Designing a nanobody against a Bacillota leucine-rich repeat protein

A protein surface that mixes charged and greasy side chains poses an awkward problem: a binder has to cover the nonpolar parts without cutting the charges off from water and leaving them unpaired. The site here, on a leucine-rich repeat domain-containing protein from Bacillota, is such a surface, with acidic, basic and aromatic residues spread over strands and loops. The binder is a nanobody (VHH) of 116 residues. All the structures and binding effects below are predicted by computation, and none has been measured.

The target sequence is: MEETKREVLDVKDGNISKLNVSRGEDLAELYAQNNMLQELDLSANKKLKILECSGNPLRFIKAAAPGSDGMTLISLEAGRGGYVSLKLAPGVQQYNAEPDEGFEFDGWYDELGDRLCKDPVWNDTCGAGRTIVAWFRSK

The starting nanobody is: EVQLVESGGGQVETGGSLRLSCQASGSDFSSYFMAWFRQRPGKEREFVATIGGSGSSKTYGSSVKGRFTISRDNAKSTVYLQMNSLKPEDTAVYYCYAWERLNKSWGQGTQVTVSS

Folding the sequences together gives this model.
Amino acid sequence: MEETKREVLDVKDGNISKLNVSRGEDLAELYAQNNMLQELDLSANKKLKILECSGNPLRFIKAAAPGSDGMTLISLEAGRGGYVSLKLAPGVQQYNAEPDEGFEFDGWYDELGDRLCKDPVWNDTCGAGRTIVAWFRSK
Amino acid sequence: EVQLVESGGGQVETGGSLRLSCQASGSDFSSYFMAWFRQRPGKEREFVATIGGSGSSKTYGSSVKGRFTISRDNAKSTVYLQMNSLKPEDTAVYYCYAWERLNKSWGQGTQVTVSS
Repeated sequence: MEETKREVLDVKDGNISKLNVSRGEDLAELYAQNNMLQELDLSANKKLKILECSGNPLRFIKAAAPGSDGMTLISLEAGRGGYVSLKLAPGVQQYNAEPDEGFEFDGWYDELGDRLCKDPVWNDTCGAGRTIVAWFRSK
Repeated sequence: EVQLVESGGGQVETGGSLRLSCQASGSDFSSYFMAWFRQRPGKEREFVATIGGSGSSKTYGSSVKGRFTISRDNAKSTVYLQMNSLKPEDTAVYYCYAWERLNKSWGQGTQVTVSS
């Protein structure tokens, strides 16, 4: 989407493989569920308050933390064997990990490889910007 | 396991540029997340940049954001750090780091010195 004034973008169930919203300065709500997105870069969407992107084969998501005015970035990444999604809503910053067939979730890790959380659905209250990695293991 | 060897360090004037390389050998390189850390004189080792296995996921430390770029070439088993607009406070030993799930490896480091 190229429109810089749009506040709400709903493209759910759209069979979309790429989504560029980097010029969406006013984008506050993005509904992108059930597409074929492999990555989603929302770092330029500093006003984003609501994000739904489940049902995509996402291995990389970057977004500004709500309320940080773009100064704090969340980077979610999936290691081999699964996908990630990010849910944003008022008071919600939720990381979701979805294993591929034949894999199971191992944990969320920081950029140094230290395990932060064992639950595939993690409501993060820390707010620190960094890379958070979902790692999976073969069954 | 992987073994990591850094290169490309040296001396450069303020405002200059350097490109560091880290050559990996051993197991499946593309399965590893790669990172650069640095240790400035008298300081603890600090995070500089990280890059995911495919090269799509990149994160930078706040002090280098906008000036440094991490990249990787999986065919050559190499990760790079392009350092632009260098400052004296960037003087440090730069370390390559690789991890995947439970396996972690550090390089021996390469010295970068930025003169006034």

Numbering runs sequentially along each chain, rather than following an antibody scheme. Every edit is in the nanobody, and each round is built on the running best and compared with it.

Round 1 changes S to W at position 31, in CDR1, and the result is expected to be a far stronger binder. The starting design cannot be placed reliably on the target, whereas the edited one settles with W31 against target R59, G79 and R80. A broad indole ring can lie along arginine side chains and over the exposed backbone of a glycine, which probably gives the nanobody an anchor that serine is too small to supply. This becomes the running best.

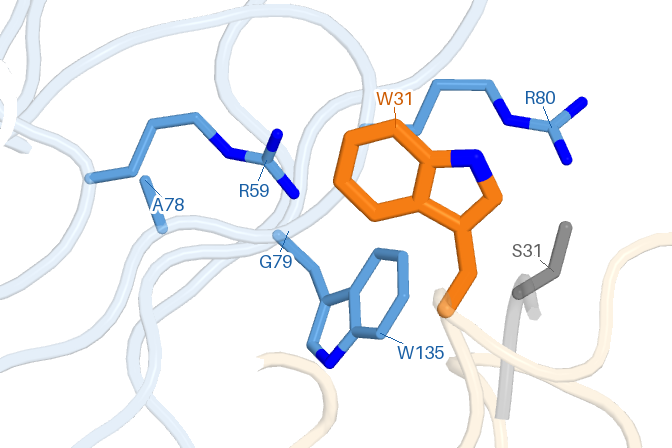
S to W at position 31 near target R59, G79, R80 and W135, with the old side chain in gray, the new one in orange and target residues in blue. In every panel, a dashed line is a polar contact in that particular model; the text counts only contacts that most of the models share.

Round 2 tries D to N at position 28, also in CDR1, for a predicted loss. D28 rests against target R80 and forms a salt bridge with it, while N28 keeps no stable contact. Nearby, binder W31 loses target G79, and binder F33 trades target E111 and T131 for W135. Asparagine is nearly the same size as aspartate, so the missing charge is the likely cause. D28 stays.

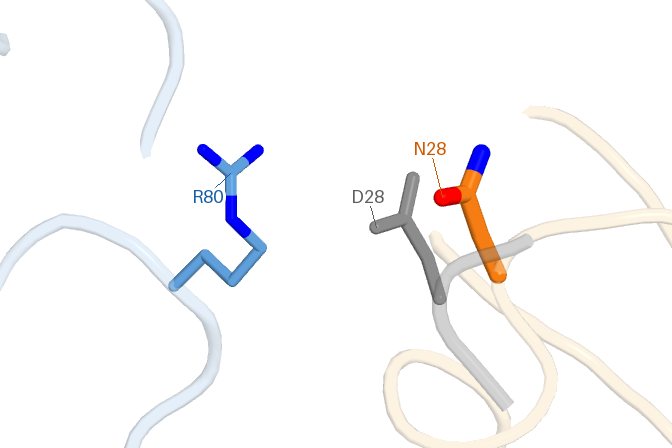
D to N at position 28, beside target R80.

In round 3, W to E at position 31 is expected to hurt. The glutamate touches target R80 and hydrogen bonds to its backbone, but gives up the tryptophan's contacts with target R59 and G79. An acid might seem a natural partner for this arginine-rich patch, yet no salt bridge appears. Broad coverage seems to matter more at this position, and W31 is kept.

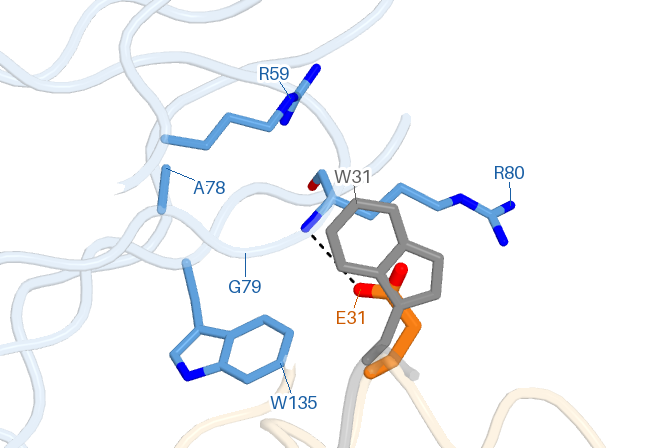
W to E at position 31, with target R59, G79, R80 and W135.

Round 4 makes the edit R to L at position 101, in CDR3, and scores about level with the running best. R101 lies against target D106 and W135, with a salt bridge to D106. Leucine gives up that bridge but extends the contact to target Y109 and R137. Elsewhere, binder S30, S57 and T59 gain contacts, while F37, Y97 and W99 lose some. It looks like an even trade, suggesting that the charge at 101 is replaceable. The edit is not carried forward.

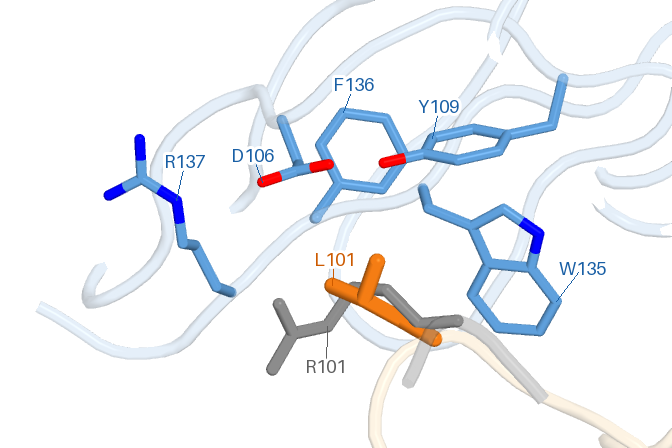
R to L at position 101, among target D106, Y109, W135 and R137.

Round 5 combines Y to F at position 97 with E to T at position 100, both in CDR3, and brings a large predicted loss. In the running best, Y97 hydrogen bonds to the backbone of target L112, and E100 leans on target W135. Phenylalanine lacks the hydroxyl for that bond, and threonine has a shorter reach than glutamate. The edited nanobody has no dependable placement, so neither its contacts nor each edit's share of the loss can be read. Both are dropped.

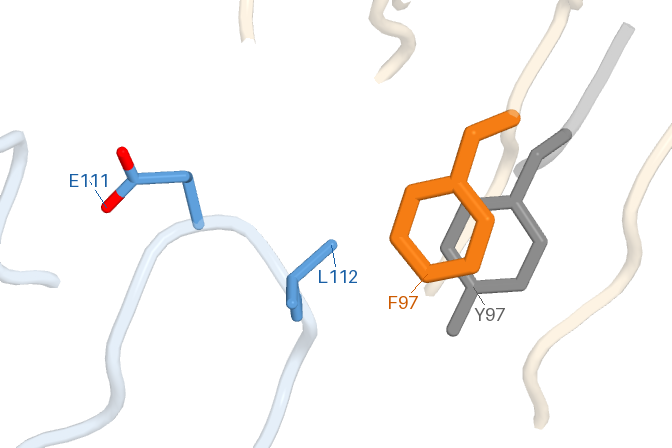
Y to F at position 97, near target E111 and L112.

Round 6 changes F to W at position 33, in CDR1, which is expected to help. Both rings touch target E77, E111, T131 and V133, so the larger one may simply fill the same space more completely. There are additions elsewhere too: the backbone of binder S57 bonds to target E77, and binder R101 reaches target R137. W33 joins the running best.

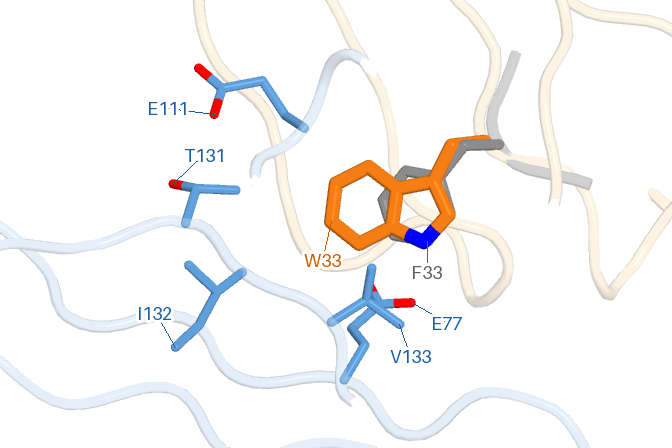
F to W at position 33, with target E77, E111, T131 and V133.

With W to Y at position 99, in CDR3, round 7 is expected to give a weaker binder. W99 spans target Y109, E111, L112, G113, V133 and W135, and hydrogen bonds to the backbone of E111. Tyrosine bonds to the backbone of target D110 instead and no longer touches Y109 or V133, while binder R101 loses target R137. The smaller ring apparently cannot bridge this loop and the neighboring strand as fully. W99 remains.

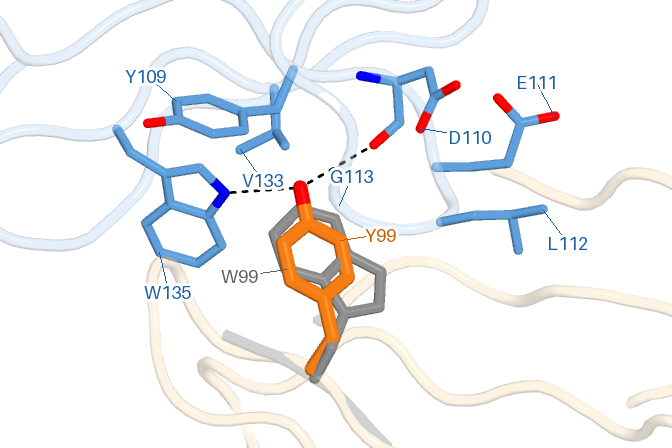
W to Y at position 99, with target residues Y109 through G113, V133 and W135.

Round 8 pairs G to Y at position 53, in CDR2, with R to P at position 101, and scores below the running best. G53 only grazes target E77, while Y53 bonds to it through the backbone and lies against target E77, A78, G79, V133 and W135. P101 touches target Y109 and W135, but loses the arginine's contacts with D106 and R137 and its bond to the backbone of F136. Binder K104 gains a bond to target G113, but binder S57 loses its backbone bond to E77 and binder W99 parts from W135. Proline may constrain CDR3, or the tyrosine may crowd its neighbors; the pair cannot tell us which. Neither is kept.

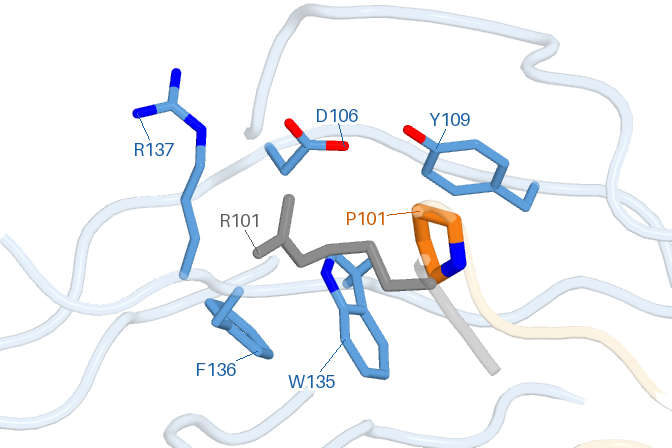
R to P at position 101, with target D106, Y109, W135, F136 and R137.

Round 9 makes two CDR2 edits, G to S at position 52 and S to T at position 57, for a predicted gain. G52 hardly reaches target E77, whereas S52 sits against it and forms a hydrogen bond. T57 keeps a side-chain bond to E77, though not the serine's backbone bond or close packing. Binder S54 loses its own bond to E77, and binder D28 fits more closely against target R80. Small hydroxyl groups suit a carboxylate, so a better arrangement of donors is a plausible explanation. The pair is carried forward and shares the credit.

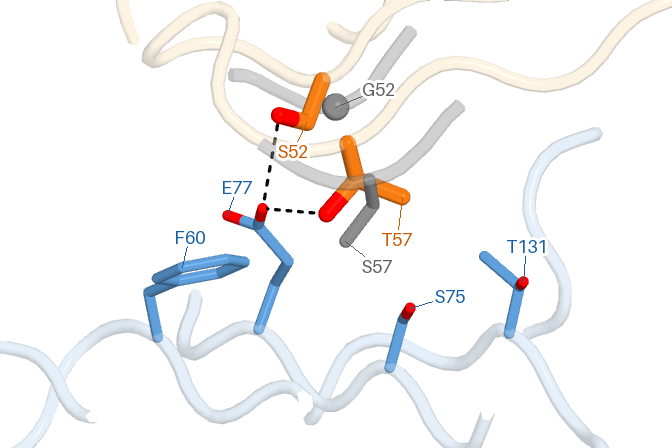
G to S at position 52 and S to T at position 57, near target F60, S75, E77 and T131.

In round 10, T to R at position 57 is expected to hurt badly. The threonine hydrogen bonds to target E77, and with arginine the model no longer settles on a binding arrangement. Opposite charges might be expected to pair here, but arginine is perhaps too long for a spot that accommodates serine and threonine. T57 stays.

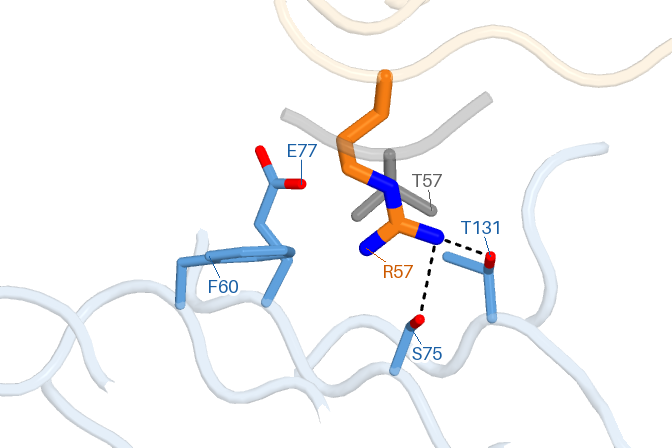
T to R at position 57, near target F60, S75, E77 and T131.

Round 11 tests D to Q at position 28 together with T to N at position 57, and the design scores far below the running best. These edits replace the residues that form a salt bridge to target R80 and a hydrogen bond to target E77, and the nanobody's position becomes uncertain. Removing the charge at 28 is already a predicted loss in round 2, but the asparagine's contribution is unknown. Both edits are discarded.

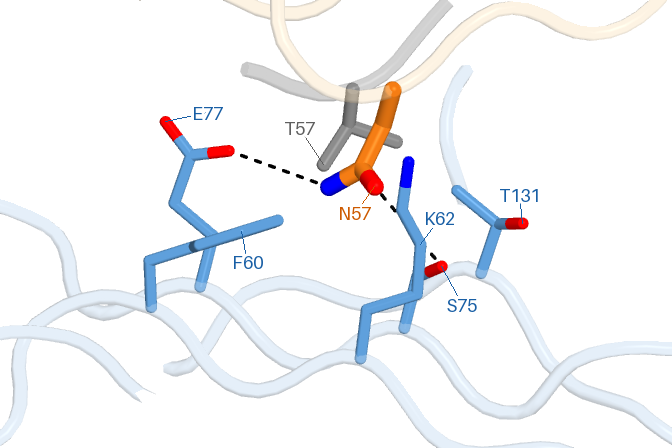
T to N at position 57, with target F60, K62, E77 and T131.

Round 12 brings S to L at position 56, in CDR2, and R to Y at position 101, and is expected to yield a stronger binder. L56 keeps the serine's contact with target F60, offering a more nonpolar partner, but loses its backbone bond to target K62. Y101 replaces the salt bridge to target D106 with a hydrogen bond, keeps W135 and R137, and adds Y109. Tyrosine thus seems to combine the coverage seen with leucine and a polar partner for D106. Binder E100 also gains a salt bridge to target R80, while binder D28 keeps its own bridge with less close contact. Both edits enter the running best, their separate effects unresolved.

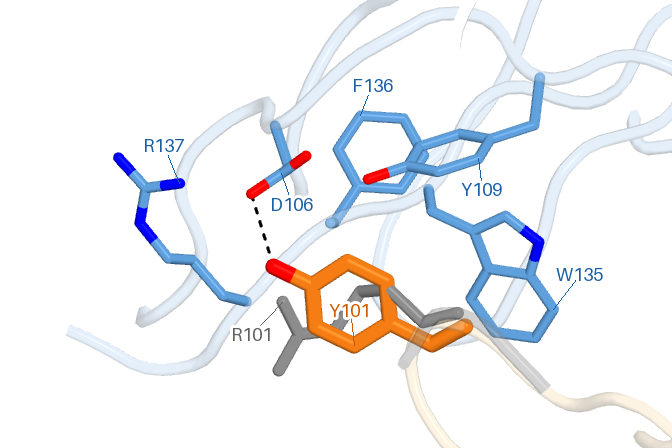
R to Y at position 101, among target D106, Y109, W135 and R137.

Round 13 combines D to Y at position 28 and L to T at position 56, with a large predicted loss. Y28 finds no lasting contact to replace the salt bridge to target R80. T56 makes a backbone bond to target K62 but leaves F60. Binder W31 also loses target R59, and binder T57 its bond to target E77. Loosening CDR1 and CDR2 at once may explain the size of the drop. Neither edit stays.

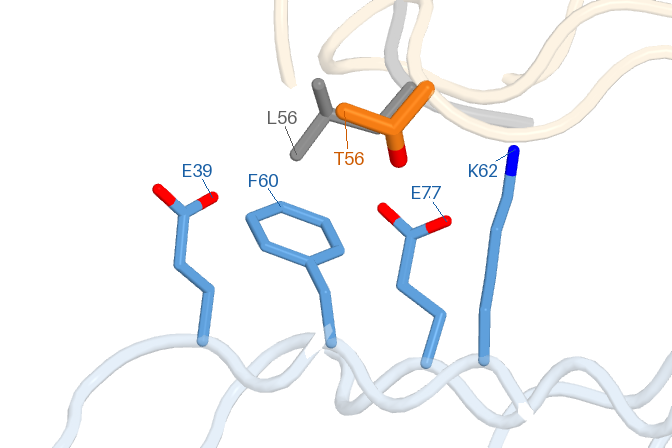
L to T at position 56, near target E39, F60, K62 and E77.

In round 14, L to S at position 56 and Y to M at position 97 are together expected to hurt. The restored serine still touches target F60 and adds bonds to target K62 and E77. Methionine, however, loses the tyrosine's bond to the backbone of target L112. Binder F37 also leaves L112, and binder W99 loses its bond to target E111. Binder D28 and S30 gain contacts, and W33 shifts from target T131 to W135. The looser hold on the L112 loop is a likely cause, though the serine cannot be cleared. The running best is unchanged.

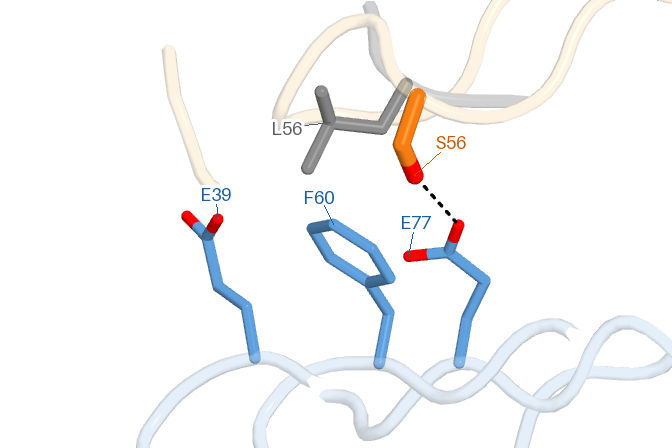
L to S at position 56, with target E39, F60 and E77.

Round 15 swaps K to R at position 104, in CDR3, with essentially no predicted change. Both side chains hydrogen bond to the backbone of target G113. Arginine lies more snugly against that glycine but lacks the lysine's salt bridge to target D114, and the two effects may cancel. K104 is retained.

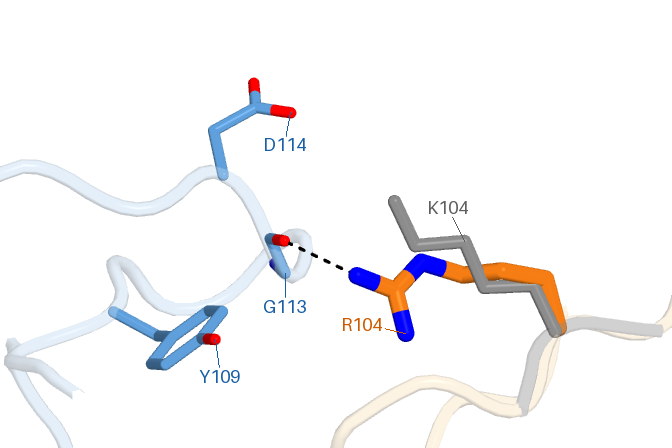
K to R at position 104, near target Y109, G113 and D114.

Round 16 tries D to W at position 28 with L to I at position 102, in CDR3, and scores below the running best. W28 rests against target R80 but cannot form a salt bridge. L102 only brushes target Y109, and I102 has no persistent contact. The lost charge is the more likely cause, in line with round 2, although it is not isolated here. Both edits are set aside.

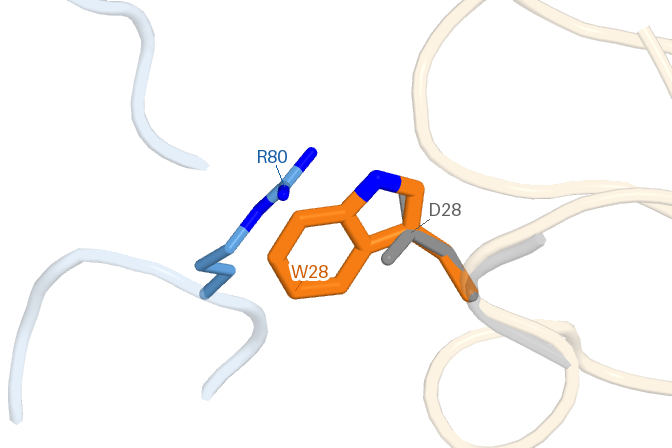
D to W at position 28, beside target R80.

Round 17 changes Y to D at position 97 alone, for a predicted loss. Aspartate makes no stable contact, so the bond to the backbone of target L112 disappears. Binder F37 loses L112 and binder K104 its bond to target G113, while binder T59 picks up target E111. Tyrosine probably has both the reach and the hydroxyl needed to hold this loop, a combination that phenylalanine, methionine and aspartate all lack. Y97 stays.

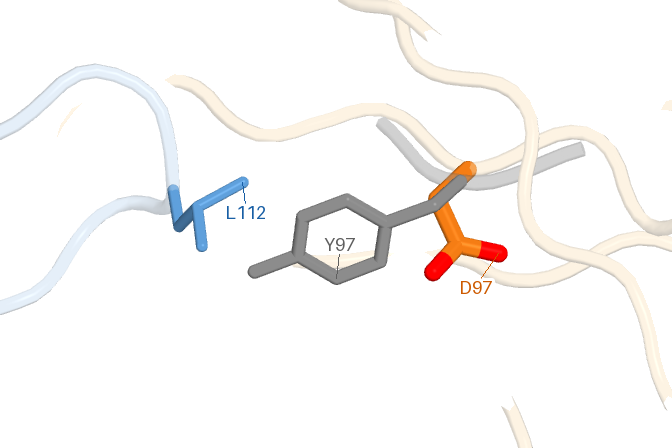
Y to D at position 97, near target L112.

Round 18 pairs W to L at position 31 with S to G at position 52, and is expected to give a far weaker binder. W31 by now covers target R59, G79, R80 and W135, whereas leucine only skims R80 and W135. G52 loses the serine's hydrogen bond to target E77, and binder E100 loses its salt bridge to R80. Both edits remove contacts, so either or both could be responsible, and neither is kept.

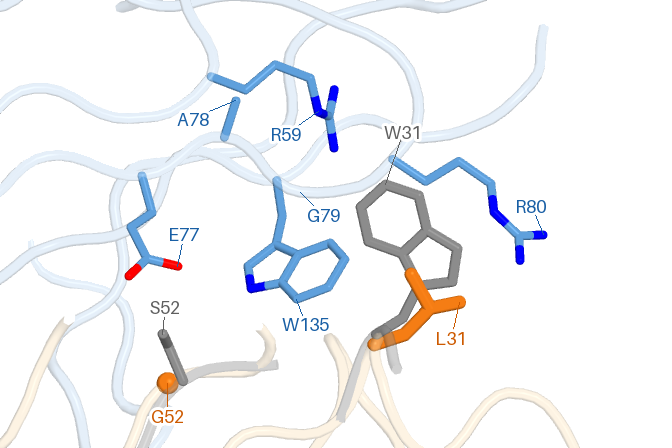
W to L at position 31 and S to G at position 52, with target R59, E77, G79, R80 and W135.

The overall best is the design from round 12, carrying W31, W33, S52, L56, T57 and Y101. It has a confidently modelled interface and is expected to be a far stronger binder than the start.

Its sequence is: EVQLVESGGGQVETGGSLRLSCQASGSDFSWYWMAWFRQRPGKEREFVATISGSGLTKTYGSSVKGRFTISRDNAKSTVYLQMNSLKPEDTAVYYCYAWEYLNKSWGQGTQVTVSS

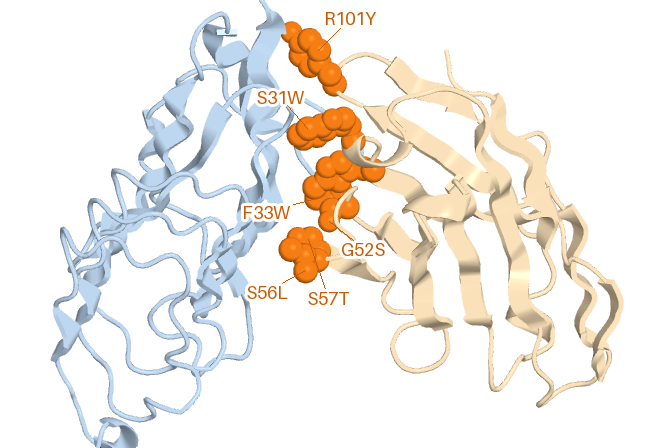
The final complex, with the target in pale blue, the nanobody in pale orange and the side chains that differ from the start as orange spheres.

For this target, the predictions favor large aromatic side chains across the interface: binder W31 over target R59, G79 and R80, W33 against target E77, E111, T131 and V133, and W99 between the target's E111 loop and W135. They also favor Y97 bonding to the backbone of target L112, which the framework residues F37 and F47 touch as well. Binder Y101 near target D106 and L56 against target F60 are supported as a pair.

Among the polar positions, the predictions favor an acid at binder position 28 facing target R80, which binder E100 also pairs with. Target E77 is served by small hydroxyl side chains, with binder S52, S54 and T57 all bonding to it in the final model, and binder position 104 accepts either lysine or arginine. The things to avoid, by the same predictions, are removing the charge at 28, shrinking the tryptophans, replacing Y97, and putting a long side chain at 57, even one whose charge looks complementary.